Side-chain changes in a nanobody designed against a Nocardioides anti-sigma factor

The target is an anti-sigma factor from Nocardioides, possibly a single domain of it: MTTLDDRSPAATTTAQVRMSVPADSAFVYVLRSTAASMAARLDFTLDDIEDLRIAVGEAAALLVASATPGADLECTFAVTPGEVNVTLSTPSDVPLAVVTDSFAWQVLTTLTTSCTSTHDAGFAVVNLQVNSILPPEPQGTVA

The starting binder is a nanobody, numbered sequentially along its chain: DVQLVESGGGLVQPGGSLRLSCAASESINHSTPYAWYRQGPGEQRELVAVIFSKGRVAYADSVKGRFTISRDNAKNMVYLLMSNLRPEDTAVYYCNRFSDEPWGQGTQVTVSS

Predicted complex (target, then binder):
Amino acid sequence: MTTLDDRSPAATTTAQVRMSVPADSAFVYVLRSTAASMAARLDFTLDDIEDLRIAVGEAAALLVASATPGADLECTFAVTPGEVNVTLSTPSDVPLAVVTDSFAWQVLTTLTTSCTSTHDAGFAVVNLQVNSILPPEPQGTVA
Amino acid sequence: DVQLVESGGGLVQPGGSLRLSCAASESINHSTPYAWYRQGPGEQRELVAVIFSKGRVAYADSVKGRFTISRDNAKNMVYLLMSNLRPEDTAVYYCNRFSDEPWGQGTQVTVSS
Repeated sequence: MTTLDDRSPAATTTAQVRMSVPADSAFVYVLRSTAASMAARLDFTLDDIEDLRIAVGEAAALLVASATPGADLECTFAVTPGEVNVTLSTPSDVPLAVVTDSFAWQVLTTLTTSCTSTHDAGFAVVNLQVNSILPPEPQGTVA
Repeated sequence: DVQLVESGGGLVQPGGSLRLSCAASESINHSTPYAWYRQGPGEQRELVAVIFSKGRVAYADSVKGRFTISRDNAKNMVYLLMSNLRPEDTAVYYCNRFSDEPWGQGTQVTVSS
């Protein structure tokens, strides 16, 4: 778990933020704010930050709607240069096929580079990937 | 805080076209998503189209290929161009910031022969 593989030095650093909130719409703003903060460190444009915030909010809302009563929503933000990966999960008995037929899912596929959903072992899981491959307005890294 | 006023509705025959307009009281920020919703008689309000940053859009399956959402930030306007209209498109149409409240009065679209 502390083993470092340095075969890709330009992309070997991955930072993670893990958090748990109640699966309740009142707490979704915490996830959106964290997403914006993580993206701001990666020279994401203001548009990209807003798109990511919206995508995280929609994904969280989908999971809150399907969560078992009293469940928590687990979220992991993983960043590498130019890329944010967000994994959201919650205990759920509802098949995500019903959720992925929704307009909210179309919003996710529109705003993200990749999004997937699974339902496994009593958990509903959504994975989002957003890449900042569009030209950033400023050079955000200072040497 | 931003007031949004819908207009452009009316009576149109099946297969016809209409352009709905949404006037904002303040400058439209291109990063802020705007959406069109509709509510048919006795139905719940449903999301029809959304416009996001960089001109990306999403549509309900029932209108994909027939409706086009757009915006003009210089004029503080959001539009919904509706083509090949069908009787089931009959509804009051509302414009709002995506996932926001409250709602304006909307604009009635009636598709009838």

All structures and effects described here are model-based predictions, and none has been tested by experiment.

As a variant of the starting design, the mutant with S31N, P33N and F98Y is predicted to be a weaker binder. Originally, Ser31 in CDR1 hydrogen-bonds to target Asp47 and lies against Glu50, Pro33 rests on target Ile54, and Phe98 in CDR3 covers target Ile54 and Glu58. The mutant cannot be placed reliably on the target, so no single change can be blamed. The starting design remains the current lead.

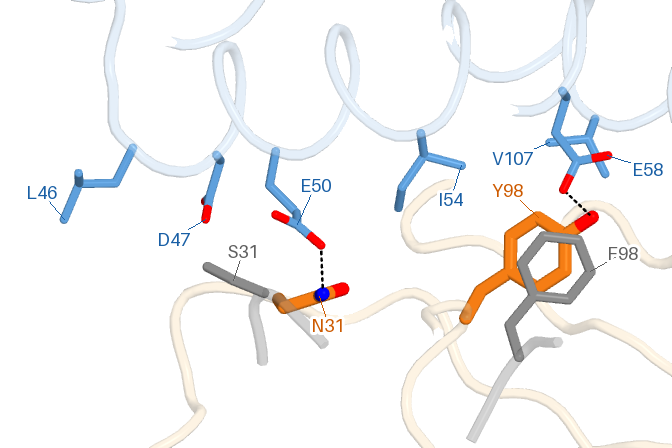
F98Y and S31N near target Asp47, Glu50, Ile54 and Glu58, with old side chains in gray, new ones in orange and target residues in blue. Each close-up shows one of several predicted models, with close polar atoms joined by dashes; the discussion ignores those that don't recur across predictions.

For the H30K, S31H and Y59H mutant, predicted affinity holds steady. Lys30 only grazes target Asp47, as His30 did. His31 keeps the hydrogen bond to Asp47 and lies against target Leu46 instead of Glu50, while binder Ser53 loses its bond to target Asp51. Position 59, in CDR2, bonds to target Gln106 through its backbone, which may explain why histidine can replace tyrosine. The changes are not kept.

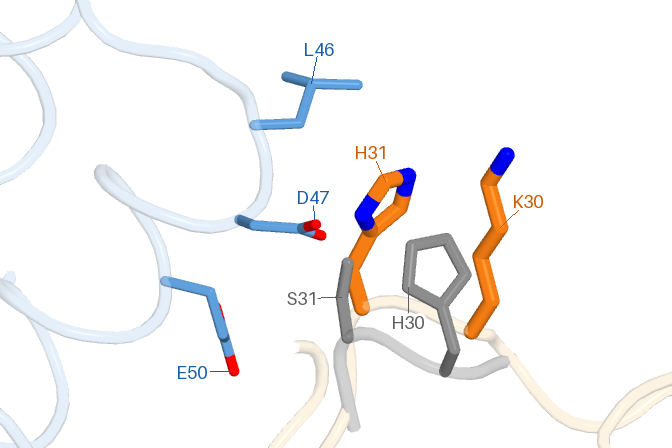
S31H and H30K beside target Leu46, Asp47 and Glu50.

The mutant with S53Y and V57Q, both in CDR2, is predicted to bind much less strongly than the current lead. Ser53 sits against target Asp47 and hydrogen-bonds to Asp51, whereas Val57 hardly reaches target Thr110. No dependable complex emerges. A tyrosine ring may be too large for the serine's place, although its effect is not separated from that of Gln57.

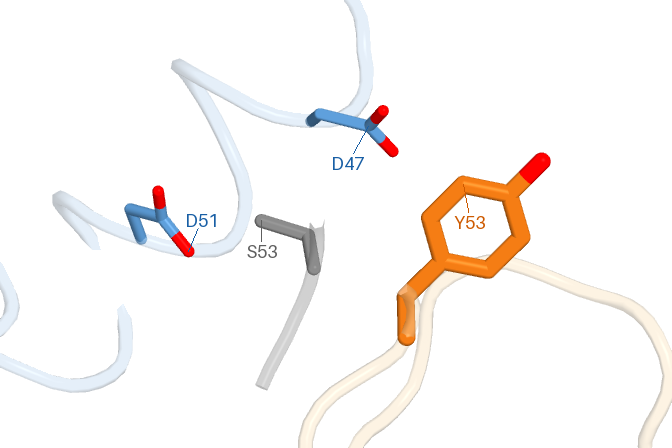
S53Y with target Asp47 and Asp51.

Introduced into the current lead, P33K and F98L produce a large loss in predicted binding. Both original residues touch target Ile54, and the mutant has no credible binding position. Putting a charge beside this nonpolar side chain while removing an aromatic ring from it could plausibly undo the packing.

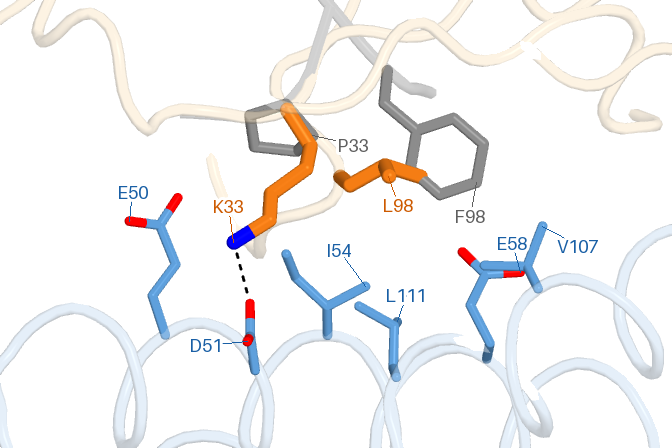
P33K and F98L around target Glu50, Ile54 and Glu58.

The binder with Y59L, F98Y and S99T should bind more avidly than the current lead, according to the model. Tyr98 preserves the ring's contact with target Ile54 and Glu58 and adds a hydrogen bond to Glu58. Leu59 retains the backbone bond to target Gln106, Thr99 makes no lasting contact, and binder Ser31 settles against target Asp47. The new hydroxyl is the likeliest source of the gain, which suggests that the first mutant, also carrying Tyr98, suffered from its asparagines. All three changes are carried forward.

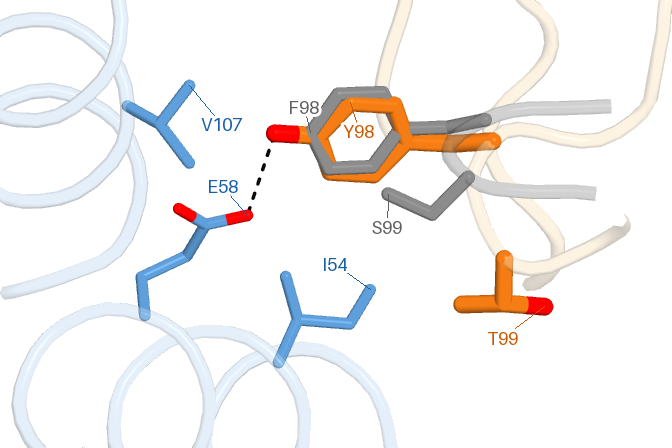
F98Y and S99T with target Ile54, Glu58 and Val107.

In silico, the affinity of the H30Y, R56Y and Y98V mutant falls far below that of the current lead. In the lead, His30 hydrogen-bonds to target Asp47, and Arg56 in CDR2 forms a salt bridge with target Asp51 and a hydrogen bond to the Thr110 backbone. Valine has neither the reach nor the hydroxyl of Tyr98. With all three sites disturbed and no trustworthy complex, their contributions cannot be separated.

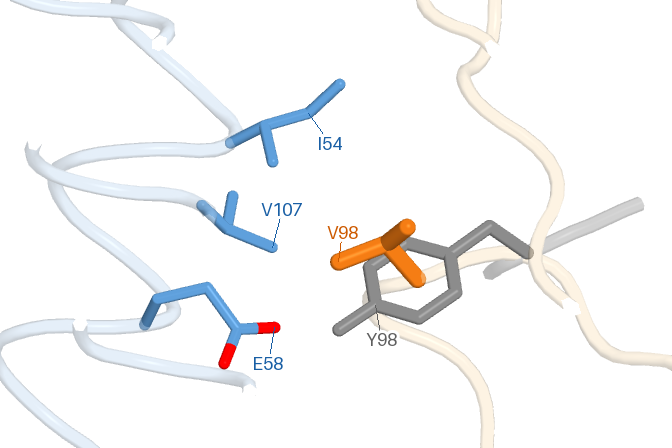
Y98V facing target Ile54, Glu58 and Val107.

As a variant of the current lead, the P33G, S53I and L59F mutant is a far weaker binder in the prediction. Gly33 gives up the contact with target Ile54, and Ile53 touches target Asp47 but cannot hydrogen-bond to Asp51. Phe59 keeps the backbone bond to target Gln106. The binder shifts, bringing its Lys54 against target Asp47, while its His30 and Ser31 lose their bonds to that residue. Glycine's flexibility may have loosened CDR1.

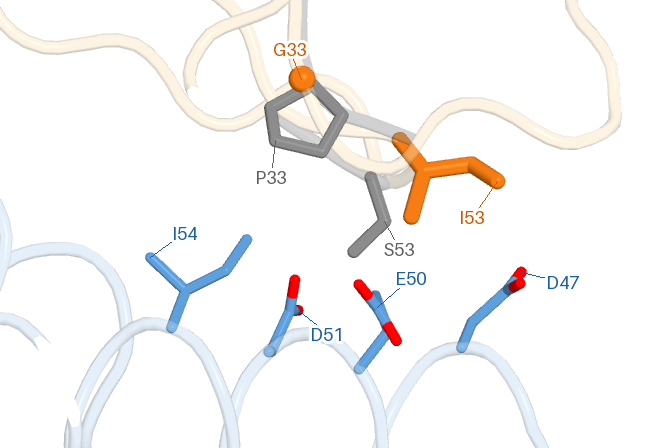
S53I and P33G near target Asp47, Glu50, Asp51 and Ile54.

For the A58L mutant, predicted affinity improves. Ala58 in CDR2 touches target Phe103 and Gln106, and leucine extends the contact to Val107. The longer nonpolar side chain appears to fill this largely hydrophobic helical surface better, enough to outweigh the loss of the backbone bond from binder Leu59 to Gln106. Here the gain belongs to a single change, which joins the lead.

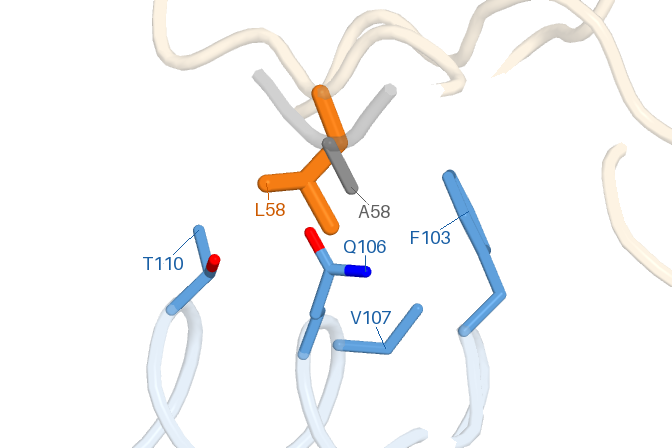
A58L against target Phe103, Gln106, Val107 and Thr110.

The mutant with T32Y, P33S and S53V is predicted to bind more strongly than the current lead. Ser33 trades proline's contact with target Ile54 for a backbone hydrogen bond to Glu50. Val53 forfeits the bond to target Asp51 but lies against Asp47 and Glu50, and Tyr32, like the threonine, only brushes Glu50. Elsewhere, binder Phe52 gains contact with target Ile54, and salt bridges form from binder Lys54 to target Asp51 and from binder Arg97 to target Glu50. These additions seem to outweigh the packing lost by binder Ser31 and Tyr98. The three changes are adopted together.

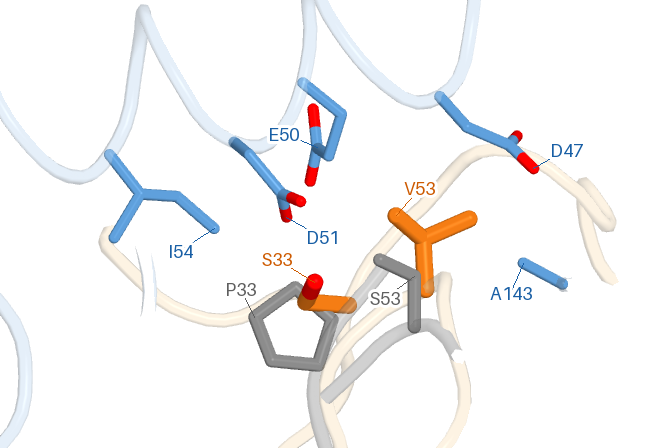
S53V and P33S with target Asp47, Glu50, Asp51 and Ile54.

Introduced into the current lead, F52N, L58R and R97I produce a steep loss in predicted binding. Phe52 in CDR2 nestles among target Ile54, Val107, Thr110 and Leu111, and Leu58 covers the adjoining patch. Asparagine and arginine are poorly suited to such nonpolar surroundings. Ile97 removes a charge close to target Arg53, but also the means of pairing with Glu50. No convincing complex is found, and any of the three could be responsible.

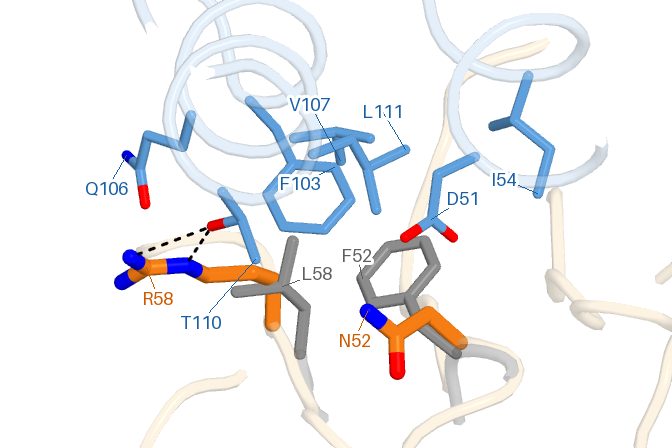
L58R and F52N near target Ile54, Phe103, Val107, Thr110 and Leu111.

The binder with V53L, V57G and L59Y is expected to bind far less avidly than the current lead. Leu53 touches target Asp47 and Glu50 as valine did, and positions 57 and 59 make little or no contact before or after. Binder Phe52 loses target Ile54 and binder Lys54 loses its packing against target Asp47, although binder Asp100 gains a salt bridge to target Arg32. Leucine may displace its neighbours, or glycine may slacken the loop, but the contacts do not fully explain so large a drop.

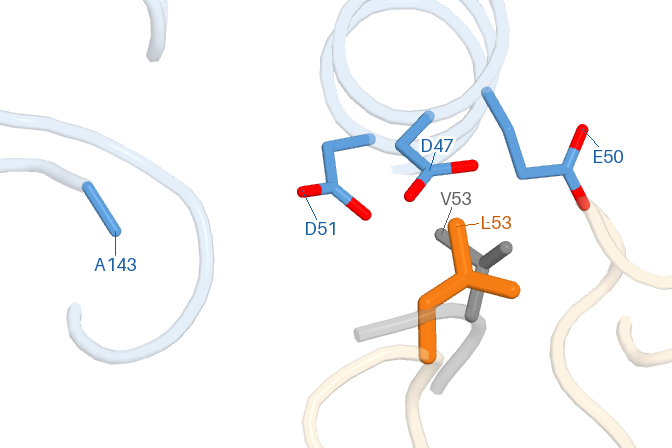
V53L beside target Asp47, Glu50 and Asp51.

In silico, the affinity of the L59Y and T99Q mutant improves over that of the current lead. The restored Tyr59, like leucine, scarcely meets target Phe103. In the lead, Thr99 now touches target Arg32 and Ile54 and hydrogen-bonds to Arg53. Gln99 instead bonds to target Arg32 through both backbone and side chain, to Glu58, and to the backbone of Ile54, against which it also lies. Its long amide side chain, both donor and acceptor, probably accounts for the gain. Both changes are kept.

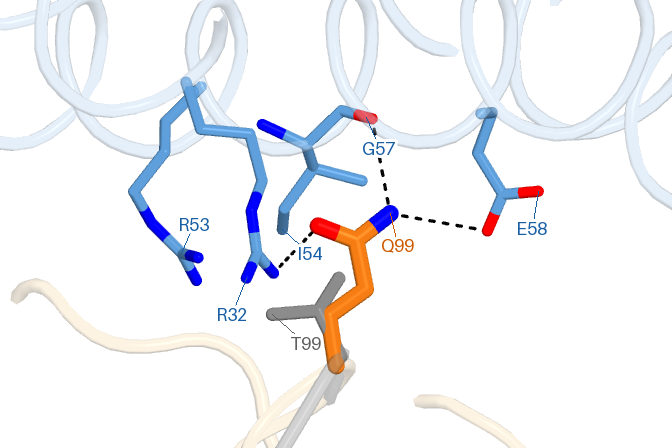
T99Q among target Arg32, Arg53, Ile54, Gly57 and Glu58.

As a variant of the current lead, the R56A mutant is predicted to be about equally effective. Alanine gives up the salt bridge with target Asp51 and the bond to the Thr110 backbone, and binder Gln99 loses its side-chain bond to target Arg32. The arginine's contacts evidently add little, perhaps because binder Lys54 also pairs with Asp51. The lead stays as it is.

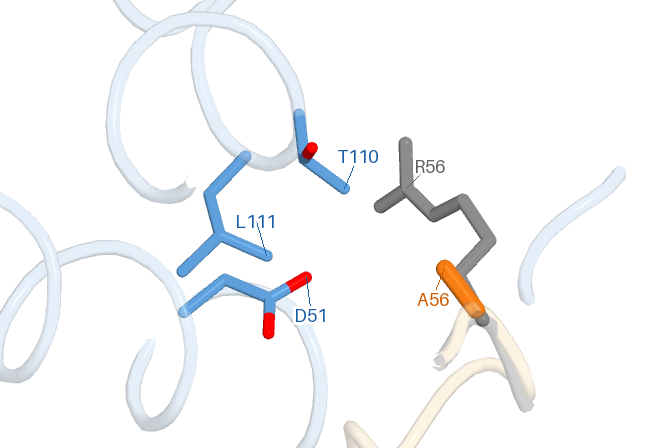
R56A with target Asp51, Thr110 and Leu111.

For the K54Y, R97S and Y98L mutant, predicted affinity declines sharply. The changes remove the lysine that pairs with target Asp48 and Asp51, the arginine that pairs with target Glu50, and the hydroxyl that bonds to target Glu58. The mutant finds no reliable position, consistent with a need to complement this acidic surface, though no one change is isolated.

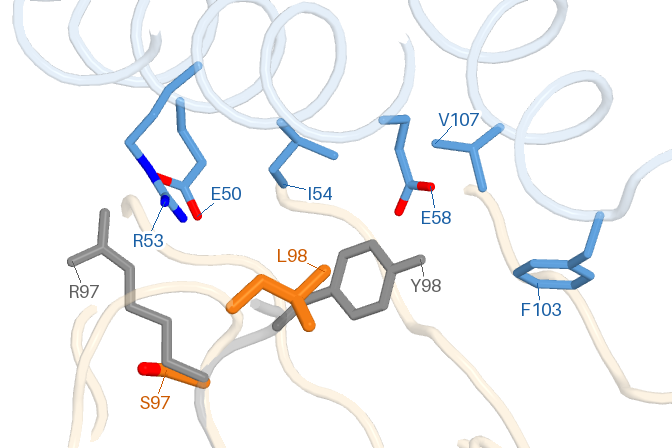
Y98L and R97S, laid onto the earlier design's pose, near target Glu50, Arg53, Ile54 and Glu58.

The R56Q mutant is predicted to bind about as strongly as the current lead. Glutamine still rests on target Thr110 but lacks the arginine's salt bridge and hydrogen bond. Binder Gln99 again loses a bond to target Arg32, while binder Asp100 pairs with target Arg53. As with alanine, the charge at position 56 appears dispensable, and the change is not adopted.

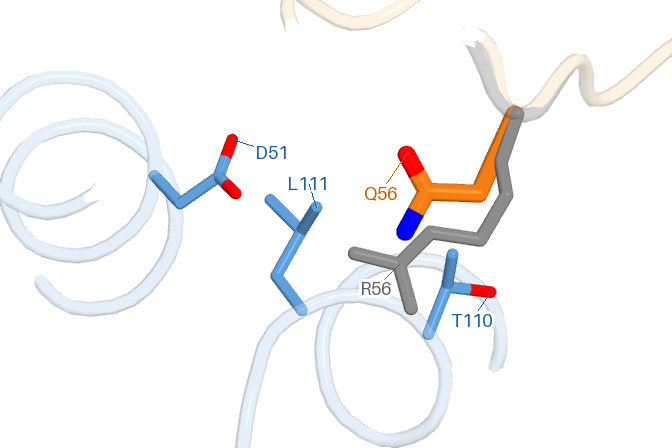
R56Q with target Asp51, Thr110 and Leu111.

The best design overall is the lead established by L59Y and T99Q. It differs from the start by T32Y, P33S, S53V, A58L, F98Y and S99Q, and is predicted to bind far better, through a confidently modelled interface. Its sequence is: DVQLVESGGGLVQPGGSLRLSCAASESINHSYSYAWYRQGPGEQRELVAVIFVKGRVLYADSVKGRFTISRDNAKNMVYLLMSNLRPEDTAVYYCNRYQDEPWGQGTQVTVSS

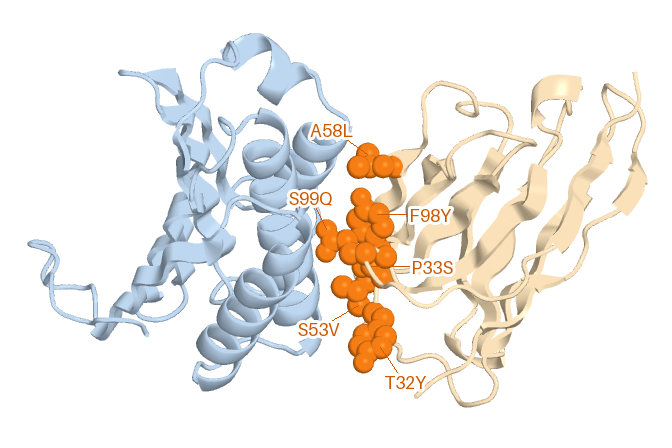
The final complex, with the target in pale blue, the binder in pale orange and side chains that differ from the start as orange spheres.

The predictions favor a binder that covers the target's nonpolar patch of Ile54, Phe103, Val107 and Leu111 and complements the charges beside it. Binder Phe52, Leu58 and framework Leu47 supply the hydrophobic cover, with leucine at 58 the only gain shown in isolation. Binder Lys54 and Arg97 pair with target Asp48, Asp51 and Glu50, supported by hydrogen bonds from binder Ser31 and the Ser33 backbone. In CDR3, the preference is for an aromatic ring with a hydroxyl at 98 and a long amide at 99, together engaging target Ile54, Glu58 and Arg32. Binder position 56 tolerates alanine or glutamine, and 59 accepts several side chains.

On the evidence of combined changes, the predictions disfavor polar or charged residues at binder positions 52 and 58, anything larger than valine at 53, aliphatic residues at 98, and removal of the positive charges at 54 and 97. At 33, proline and serine appear in successful designs, whereas asparagine, lysine and glycine occur only in mutants predicted to bind less well.